The surface covered by this antibody Fv is mostly helical, with aromatic side chains and methionines set among polar residues and a short loop between two of the helices. It belongs to a DUF1825 domain-containing protein from Caudoviricetes.

Target sequence: MNFLDSEIVQQEMKDIEILQNKVYSNVFTFPNMNDKDKIEHIECLEELIGKQQIFYKRLSLSNDPKAKEMKKNVMESAEMFGFQSDGDLSLMFSQLSETISKMKQQLDKS

Starting binder: VH: EVQLVQSGAEVKKPGESLKISCKASGYLFFTQWDGWVRQMPGKGLEWMGIIFLDNSETRYSPSFQGQVTISADKSISTAYLQWSSLKASDTAMYYCARGNLELGWLTYWGQGTLVTVSS VL: DIQMTQSPSSLSASVGDRVTITCQASQDIEFYLNWYQQKPGKAPKLLIYDVDNLATGVPSRFSGSGSGTDFTLTISSLQPEDIATYYCQQGWSRVVGTFGQGTKVEIK

Co-folded model of the target and the binder:
């Protein structure tokens, strides 16, 4: 059974997709939300990033050719978002955490 | 490396329809947006609109609302920009761009599709 | 909608000069300010995101600063390959990502 046929992997991908859609449904209104709703949105974003980190670690530990191809596509996507690609996405996740911190800091100023 | 590829240049007459495309490869780690930007000859960049590929939700700049249609086919990671009736004033370079909507930037840009509309 | 106003519209400077381009938003856009570089005949390229973060492969002579409504792009020592038009762009509204009118930079 290859990497993509695993029920665990398929469920993780589905969970990530659901969270992405939930984050997306709020993105257009986020700037104008009250503080409570902004906090809830940021927490959803943090959950999404956490699941993405776990999934990427699973990709990185697999020797399956499909997992290696998927990891390459993830790296190319990270470069599309302006993150430095150094063969390890930990820097990208750190930069996302810094952006979330900026979002939280803006809430403290209001 | 990054494969954000637009369809080729078009030469059209006023009143004709046109649909141009932008295809990318990539995985679902980030919310995927495709934006369209117009650049008229010798002019600056103008934001036209965006689409979320996962559910085809679209938003347009007020200047372009009703003037163009943005659509997508998630299964092939492709976005489209479409006119039902071209005008000479639609002559421009059209870029697609993708990035992270949550962070508000456009990381990668297509090569551009030159659309020329003349009688 | 949010208006983005750049200054100057164009400039000429010598190699090695410090170049400063300003961008003003018509309302508070917090940190959602990005800069793009467009070389003649090429697609735009993300240069700086979130005010002061350099995009991948951007030389350290580029820097950004500002917050709220007033933002600055600085080239500490202008190089010949920096001939381009520079655009600011607000990402705050997410629905309509407004660009400034552009600043054309040339070498004299």
């Amino acid at each position: 059974m290859n990497f993509l046929d695993s029920e665990i992997v398929q469920q993780e991908m589905k969970d990530i997709e659901i969270l992405q859609n939930k984050v997306y449904s709020n993105v257009f209104t986020f700037p104008n939300m009250n503080d409570k709703d902004k906090i809830e949105h940021i927490e959803c974003l943090e959950e999404l990033i956490g699941k993405q980190q776990i999934f990427y670690k699973r990709l990185s530990l697999s020797n399956d050719p499909k997992a290696k191809e998927m990891k390459k596509n993830v790296m190319e996507s990270a470069e599309m978002f302006g993150f430095q690609s150094d063969g390890d996405l930990s820097l990208m996740f750190s930069q996302l955490s810094e952006t979330i911190s900026k979002m939280k800091q803006q809430l403290d100023k209001s | 490396e990054v494969q954000l590829v637009q369809s080729g240049a078009e030469v059209k007459k006023p009143g004709e329809s046109l649909k141009i495309s932008c295809k990318a490869s990539g995985y679902l780690f980030f919310t995927q947006w495709d934006g369209w930007v117009r650049q008229m000859p010798g002019k600056g960049l103008e934001w036209m609109g965006i689409i979320f590929l996962d559910n085809s939700e679209t938003r347009y700049s007020p200047s372009f609302q009703g003037q163009v249609t943005i659509s997508a086919d998630k299964s092939i990671s492709t976005a489209y920009l479409q006119w039902s009736s071209l005008k000479a004033s639609d002559t421009a370079m059209y870029y697609c761009a993708r990035g992270n909507l949550e962070l508000g930037w456009l990381t990668y840009w297509g090569q551009g599709t030159l659309v020329t509309v003349s009688s | 909608d949010i208006q983005m106003t750049q200054s100057p519209s164009s400039l000429s400077a010598s190699v090695g000069d410090r170049v400063t381009i300003t961008c003003q938003a018509s309302q508070d856009i917090e940190f959602y300010l990005n800069w793009y570089q467009q070389k003649p005949g090429k697609a735009p390229k993300l240069l700086i995101y979130d005010v002061d973060n350099l995009a991948t492969g951007v030389p350290s002579r580029f820097s950004g600063s500002g917050s709220g409504t007033d933002f600055t792009l600085t080239i500490s020592s202008l190089q010949p390959e920096d001939i381009a038009t520079y655009y600011c762009q607000q990402g705050w509204s997410r629905v309509v990502g407004t660009f400034g009118q552009g600043t054309k930079v040339e070498i004299k």

All structures and binding outcomes here are computed predictions, and none comes from an experiment. The prefixes H: and L: mark the binder's heavy and light chains, while unprefixed residues belong to the target. Numbering is sequential along each chain. Each design is made from, and compared with, the best so far, called the incumbent.

The first design combines H:F30N and H:W105R. In CDR-H1, H:F30 lies against S77, A78, F81 and M92, while H:W105 in CDR-H3 grazes F81 and F83. After these mutations, the binder is predicted to hold the target far more loosely than the incumbent does, and both are dropped. No reliable pose emerges. A charge beside two target phenylalanines may be costly, though the two mutations cannot be judged separately.

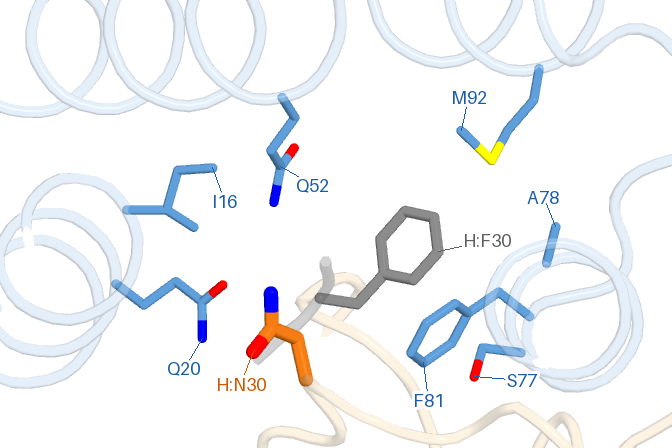
H:F30N is overlaid on the incumbent's pose near S77, A78, F81 and M92, with the old side chain gray, the new one orange and target residues blue. Dashes in these pictures mark polar contacts in a single prediction; only those that persist from model to model count as bonds in the text.

The next design carries H:F29I, H:R59F, H:T107L and L:F31T. Beforehand, H:F29 meets Q52, F55 and V74, H:R59 touches F28, H:T107 hydrogen-bonds to the F81 backbone, and L:F31 covers K102, M103 and Q106. What the set does is sharply reduce predicted binding, and it is discarded. The binder cannot be placed with confidence. Removing two aromatic rings from the interface is one plausible cause.

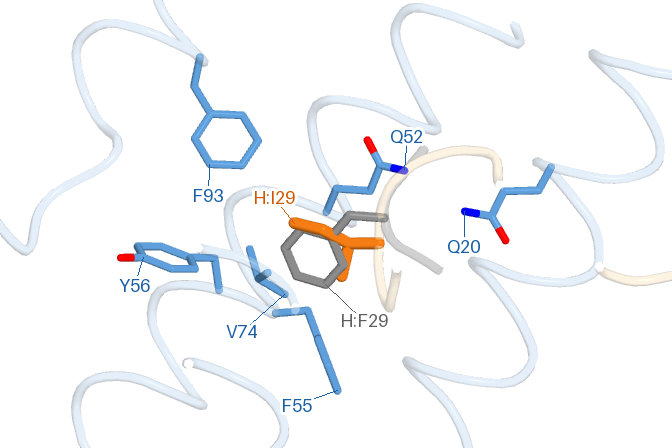
H:F29I is shown with Q52, F55 and V74.

H:F29D changes that same CDR-H1 phenylalanine, while L:E30D shortens a CDR-L1 glutamate resting on Q106. Modelled binding under this pair is severely impaired, so the incumbent stays. There is no dependable structure to inspect, but burying a carboxylate near F55 and V74 would probably carry a heavy desolvation cost.

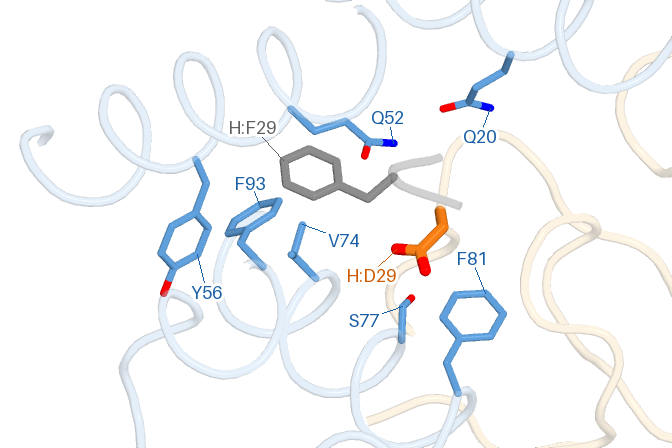
H:F29D is overlaid on the incumbent's pose among Q52, Y56 and V74.

H:F30T and H:T107S put small hydroxyl side chains at two positions that touch F81. With them, the binder is expected to hold on about as tightly as the incumbent, which remains. H:T30 only brushes E17, H:S107 bonds to the M80 backbone, and L:D50 loses its backbone hydrogen bond to K102. The ring at H:30 thus appears dispensable, at least in this combination.

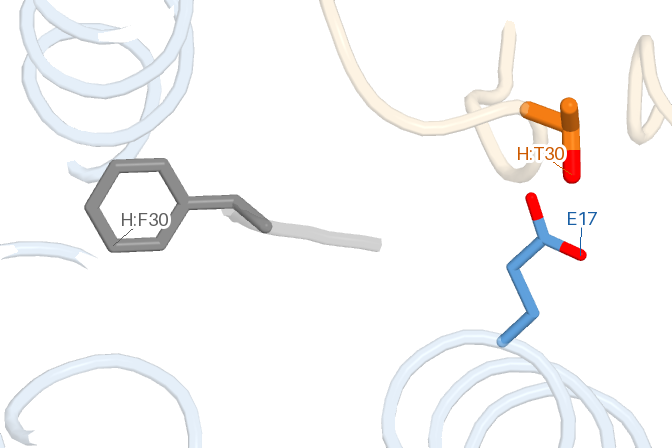
H:F30T appears near E17, with the old binder laid onto the new pose.

Another design joins H:Y27S, H:I50L, H:E57R and L:A55M. The H:Y27 backbone bonds to S77, H:I50 and more faintly H:E57 touch F28, and L:A55 has no steady partner. The net effect is to leave predicted binding as it was, and none is kept. H:S27 retains the backbone bond, H:L50 still meets F28, H:R57 bonds to the Y24 backbone, and L:M55 reaches G82. These gains may be offset as H:E102 leaves H41 and L45.

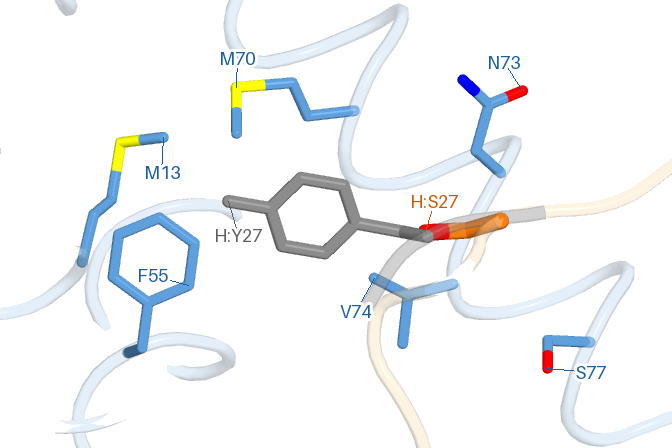
H:Y27S is shown beside M70, N73, V74 and S77.

H:G26L enlarges a residue with no lasting target contact, and L:N53Y replaces a CDR-L2 asparagine that skims K102. Computed binding is preserved, and the incumbent stands. H:L26 meets N73 and L:Y53 hydrogen-bonds to E98, but the pose shifts, parting H:R98 from M80 and H:E102 from H41. New contacts seem merely to replace old ones.

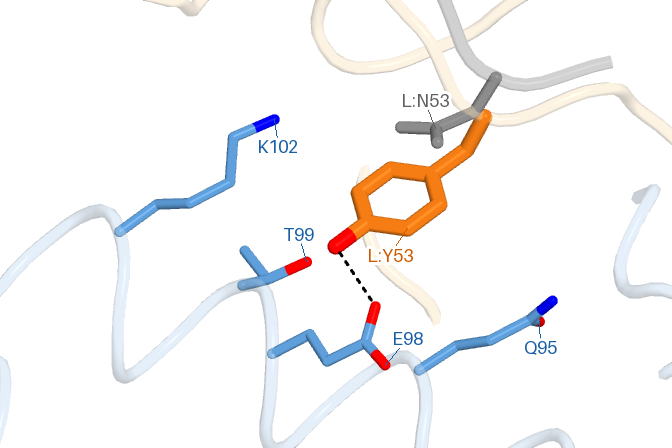
L:N53Y is shown with Q95, E98, T99 and K102.

Next come H:N55L, H:E102D, L:F31I and L:R94Y. H:N55 has no stable contact, whereas H:E102 in CDR-H3 lies against V27 and L45 and hydrogen-bonds to H41. L:F31 spans K102, M103 and Q106, and L:R94 touches V27. After these mutations, the modelled hold is looser than the incumbent's, and they are set aside. H:L55 gains N21 and Y24, but H:D102 makes only glancing contacts, L:I31 keeps just Q106, and L:Y94 has no steady partner. Shorter reach at H:102 and less coverage at L:31 are likely contributors.

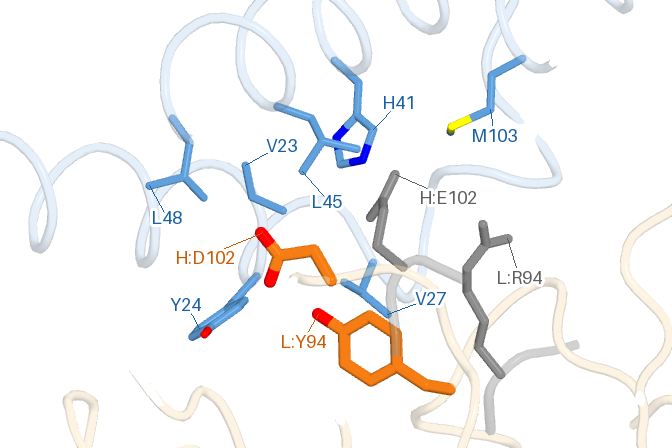
H:E102D and L:R94Y are shown with V23, V27, H41 and L45.

H:L28M alters a residue without a regular partner, and H:L101I reshapes a CDR-H3 leucine lying on V27 and F28. What the pair does, in essence, is leave predicted binding unchanged, and neither is retained. H:M28 grazes S77, while H:I101 sits against Y24 and V27. This hydrophobic patch apparently accepts either branching pattern.

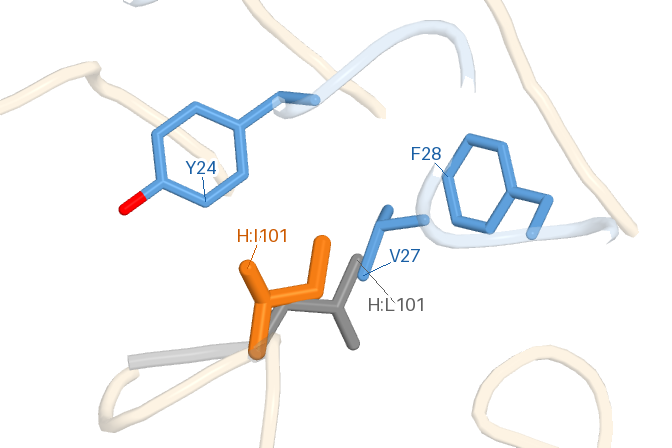
H:L101I is shown against Y24, V27 and F28.

L:Y49H replaces a framework tyrosine in faint contact with F83 and Q95. Predicted binding under this mutation is maintained, and the incumbent stays. The histidine makes no persistent target contact, suggesting that the tyrosine contributes little directly.

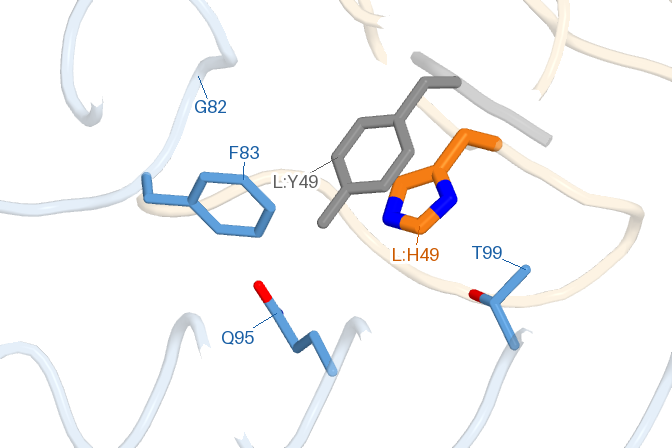
L:Y49H is shown near G82, F83, Q95 and T99.

H:Y27F removes the hydroxyl from the residue whose backbone bonds to S77. Afterward, the binder is computed to hold on about as firmly as before, and tyrosine is kept. H:F27 touches N73 and preserves the bond, which, being made by the main chain, survives with serine and phenylalanine alike.

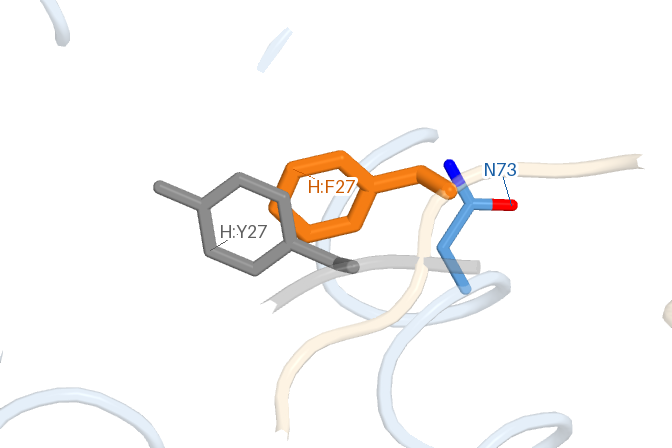
H:Y27F appears beside N73, with the old binder laid onto the new pose.

H:F29Y adds a hydroxyl to the ring facing Q52, F55 and V74, while L:T56L removes one that bonds to the Q84 backbone. Together they leave expected binding much as it was and are not adopted. The pose moves, bringing H:Y29 to M13 and M70 and L:L56 to G82 and F83. Set beside the isoleucine and aspartate designs, this hints that H:29 prefers an aromatic ring, although each design includes other mutations.

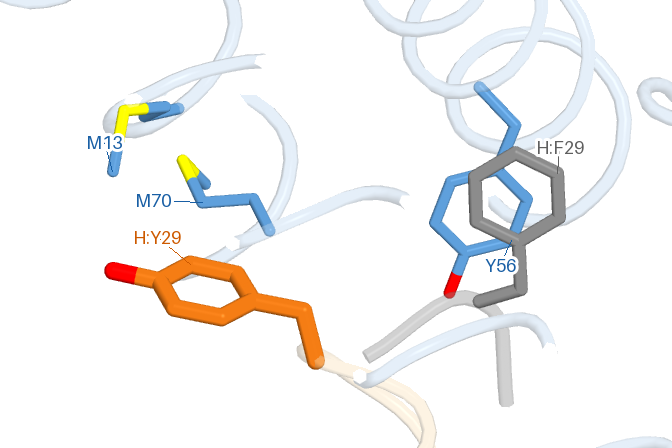
H:F29Y appears with M13, Y56 and M70, with the old binder laid onto the new pose.

H:T31R, H:E102Q, H:L103F and L:N53T are tried together. H:T31 rests on Y24, H:E102 on V27, H41 and L45, and H:L103 on T99, while L:N53 just reaches K102. Predicted binding under this set is improved, and the design becomes the incumbent. H:R31 and L:T53 keep their predecessors' partners, as does H:Q102, including the H41 bond. H:F103 extends to M103, and H:W33 gains F81. A neutral amide may suit the largely nonpolar site better than a carboxylate, and the ring may bury more surface, but no mutation can be credited alone.

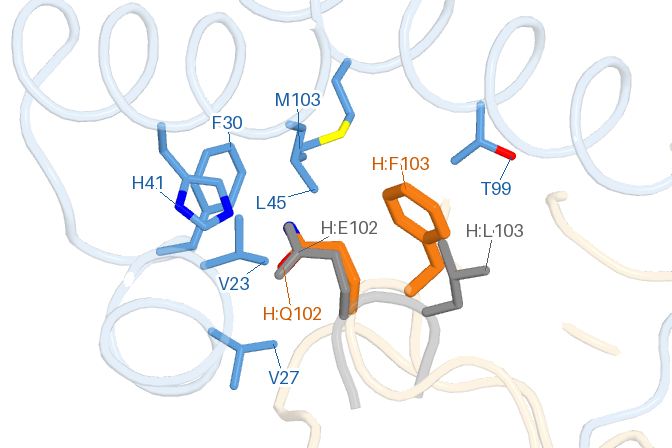
H:E102Q and H:L103F are shown with V27, H41, L45, T99 and M103.

H:T107G removes a CDR-H3 side chain that now rests on G82. After this mutation, the binder is predicted to hold on more tightly than the incumbent, and glycine is carried forward. It only skims E79 through G82. Elsewhere, H:Q102 gains a hydrogen bond to the V23 backbone and H:F103 reaches L96, although H:W33 leaves F81. Less bulk or greater backbone freedom probably lets the loop settle differently.

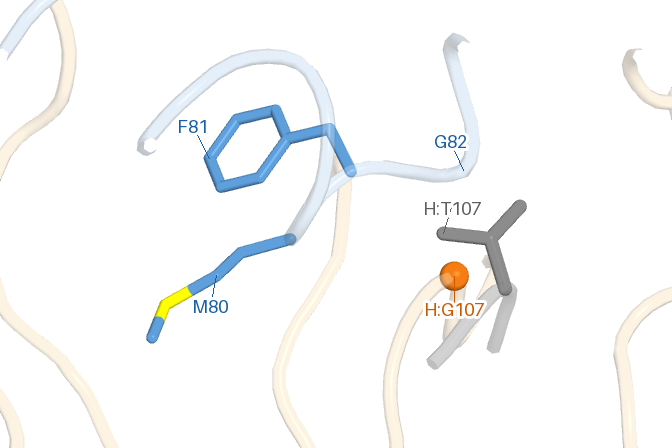
H:T107G is shown beside M80, F81 and G82.

The following design carries H:R59Y, H:F103R, L:F31L and L:R94P. H:R59 touches F28 and L:R94 touches V27. H:F103 lies on L96, T99 and M103, and L:F31 covers the same helix from T99 to Q106. What these mutations do is greatly weaken computed binding, and all are dropped. No trustworthy pose results. A charge against the helix's nonpolar face could be responsible, as could the lost light-chain ring or a proline constraining CDR-L3.

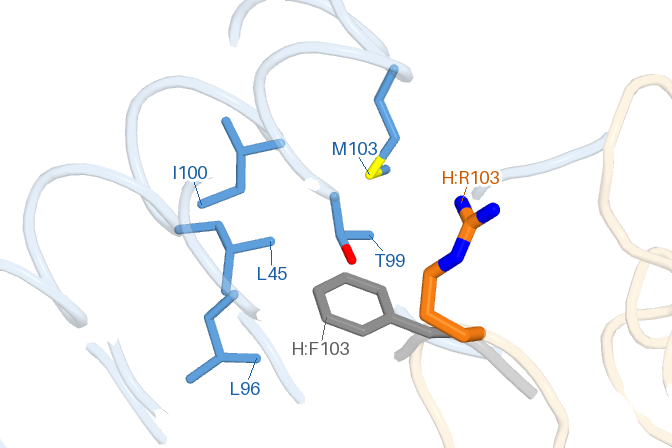
H:F103R is shown with L96, T99, I100 and M103.

H:Q102R and L:D50T alter two hydrogen-bonding residues: the glutamine bonds to H41 and the V23 backbone, and the aspartate to T99 and, through its backbone, K102. Modelled binding under this pair is heavily impaired, and the incumbent remains. The pose is too uncertain to read. Arginine may be too long and too charged for the space by V23 and L45, and the T99 bond may also suffer.

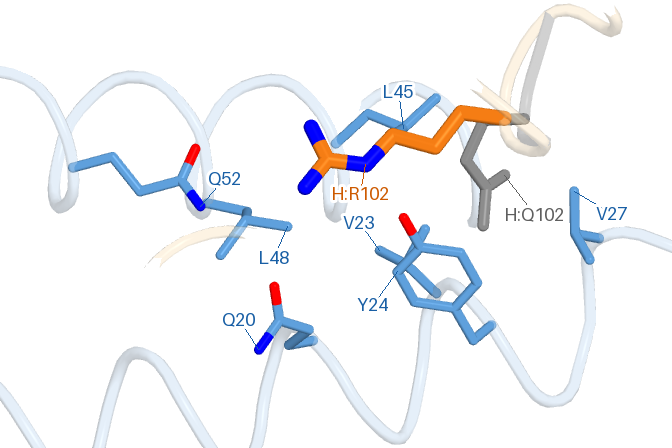
H:Q102R is shown among V23, V27, L45 and L48.

H:Y108M replaces a CDR-H3 tyrosine that lies on M80 and shares a main-chain hydrogen bond with it, while L:A55R lengthens a CDR-L2 alanine that scarcely reaches G82. After both, the predicted hold is tighter than the incumbent's, and they are kept. H:M108 stays on M80, and L:R55 hydrogen-bonds to Q84 and the G82 backbone, although L:T56 loses its bond to the Q84 backbone. H:Y27 also gains M70 and N73. Arginine's reach and donor groups plausibly suit this target loop, but its share is not isolated.

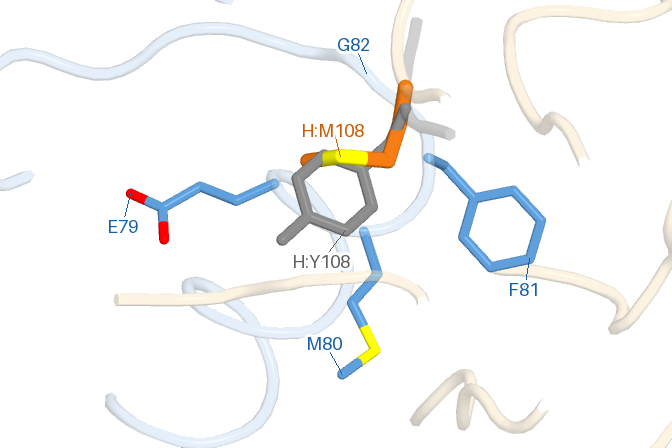
H:Y108M is shown with E79, M80, F81 and G82.

This design is the best overall, with a confidently modelled interface and far better predicted binding than the start. It carries H:T31R, H:E102Q, H:L103F, H:T107G, H:Y108M, L:N53T and L:A55R.

Final binder: VH: EVQLVQSGAEVKKPGESLKISCKASGYLFFRQWDGWVRQMPGKGLEWMGIIFLDNSETRYSPSFQGQVTISADKSISTAYLQWSSLKASDTAMYYCARGNLQFGWLGMWGQGTLVTVSS VL: DIQMTQSPSSLSASVGDRVTITCQASQDIEFYLNWYQQKPGKAPKLLIYDVDTLRTGVPSRFSGSGSGTDFTLTISSLQPEDIATYYCQQGWSRVVGTFGQGTKVEIK

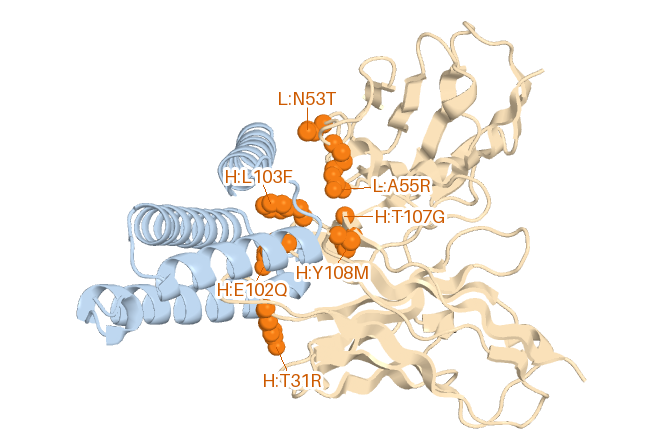
The final complex has the target in pale blue and the binder in pale orange, with side chains that differ from the start as orange spheres.

Against this target, the predictions favor hydrophobic coverage of the helices, supported by well-placed hydrogen bonds. Aromatic rings suit H:29, against F55 and V74, and H:103 and L:31, along the helix bearing T99 and M103. Leucine or isoleucine serves at H:101 beside V27. The favored H:102 is a neutral glutamine, long enough to bond to both H41 and the V23 backbone. Around M80 to Q84, the preferred combination is glycine at H:107, methionine at H:108 and arginine at L:55, with only glycine's benefit shown in isolation. H:27 and L:49 tolerate the substitutions tried.

The predictions argue against aspartate at H:29, arginine at H:103 or H:105, aspartate or arginine at H:102, and loss of the ring at L:31, although each warning rests on designs with more than one mutation. Added contacts bring little predicted gain when established ones, such as those of H:102, are lost in exchange.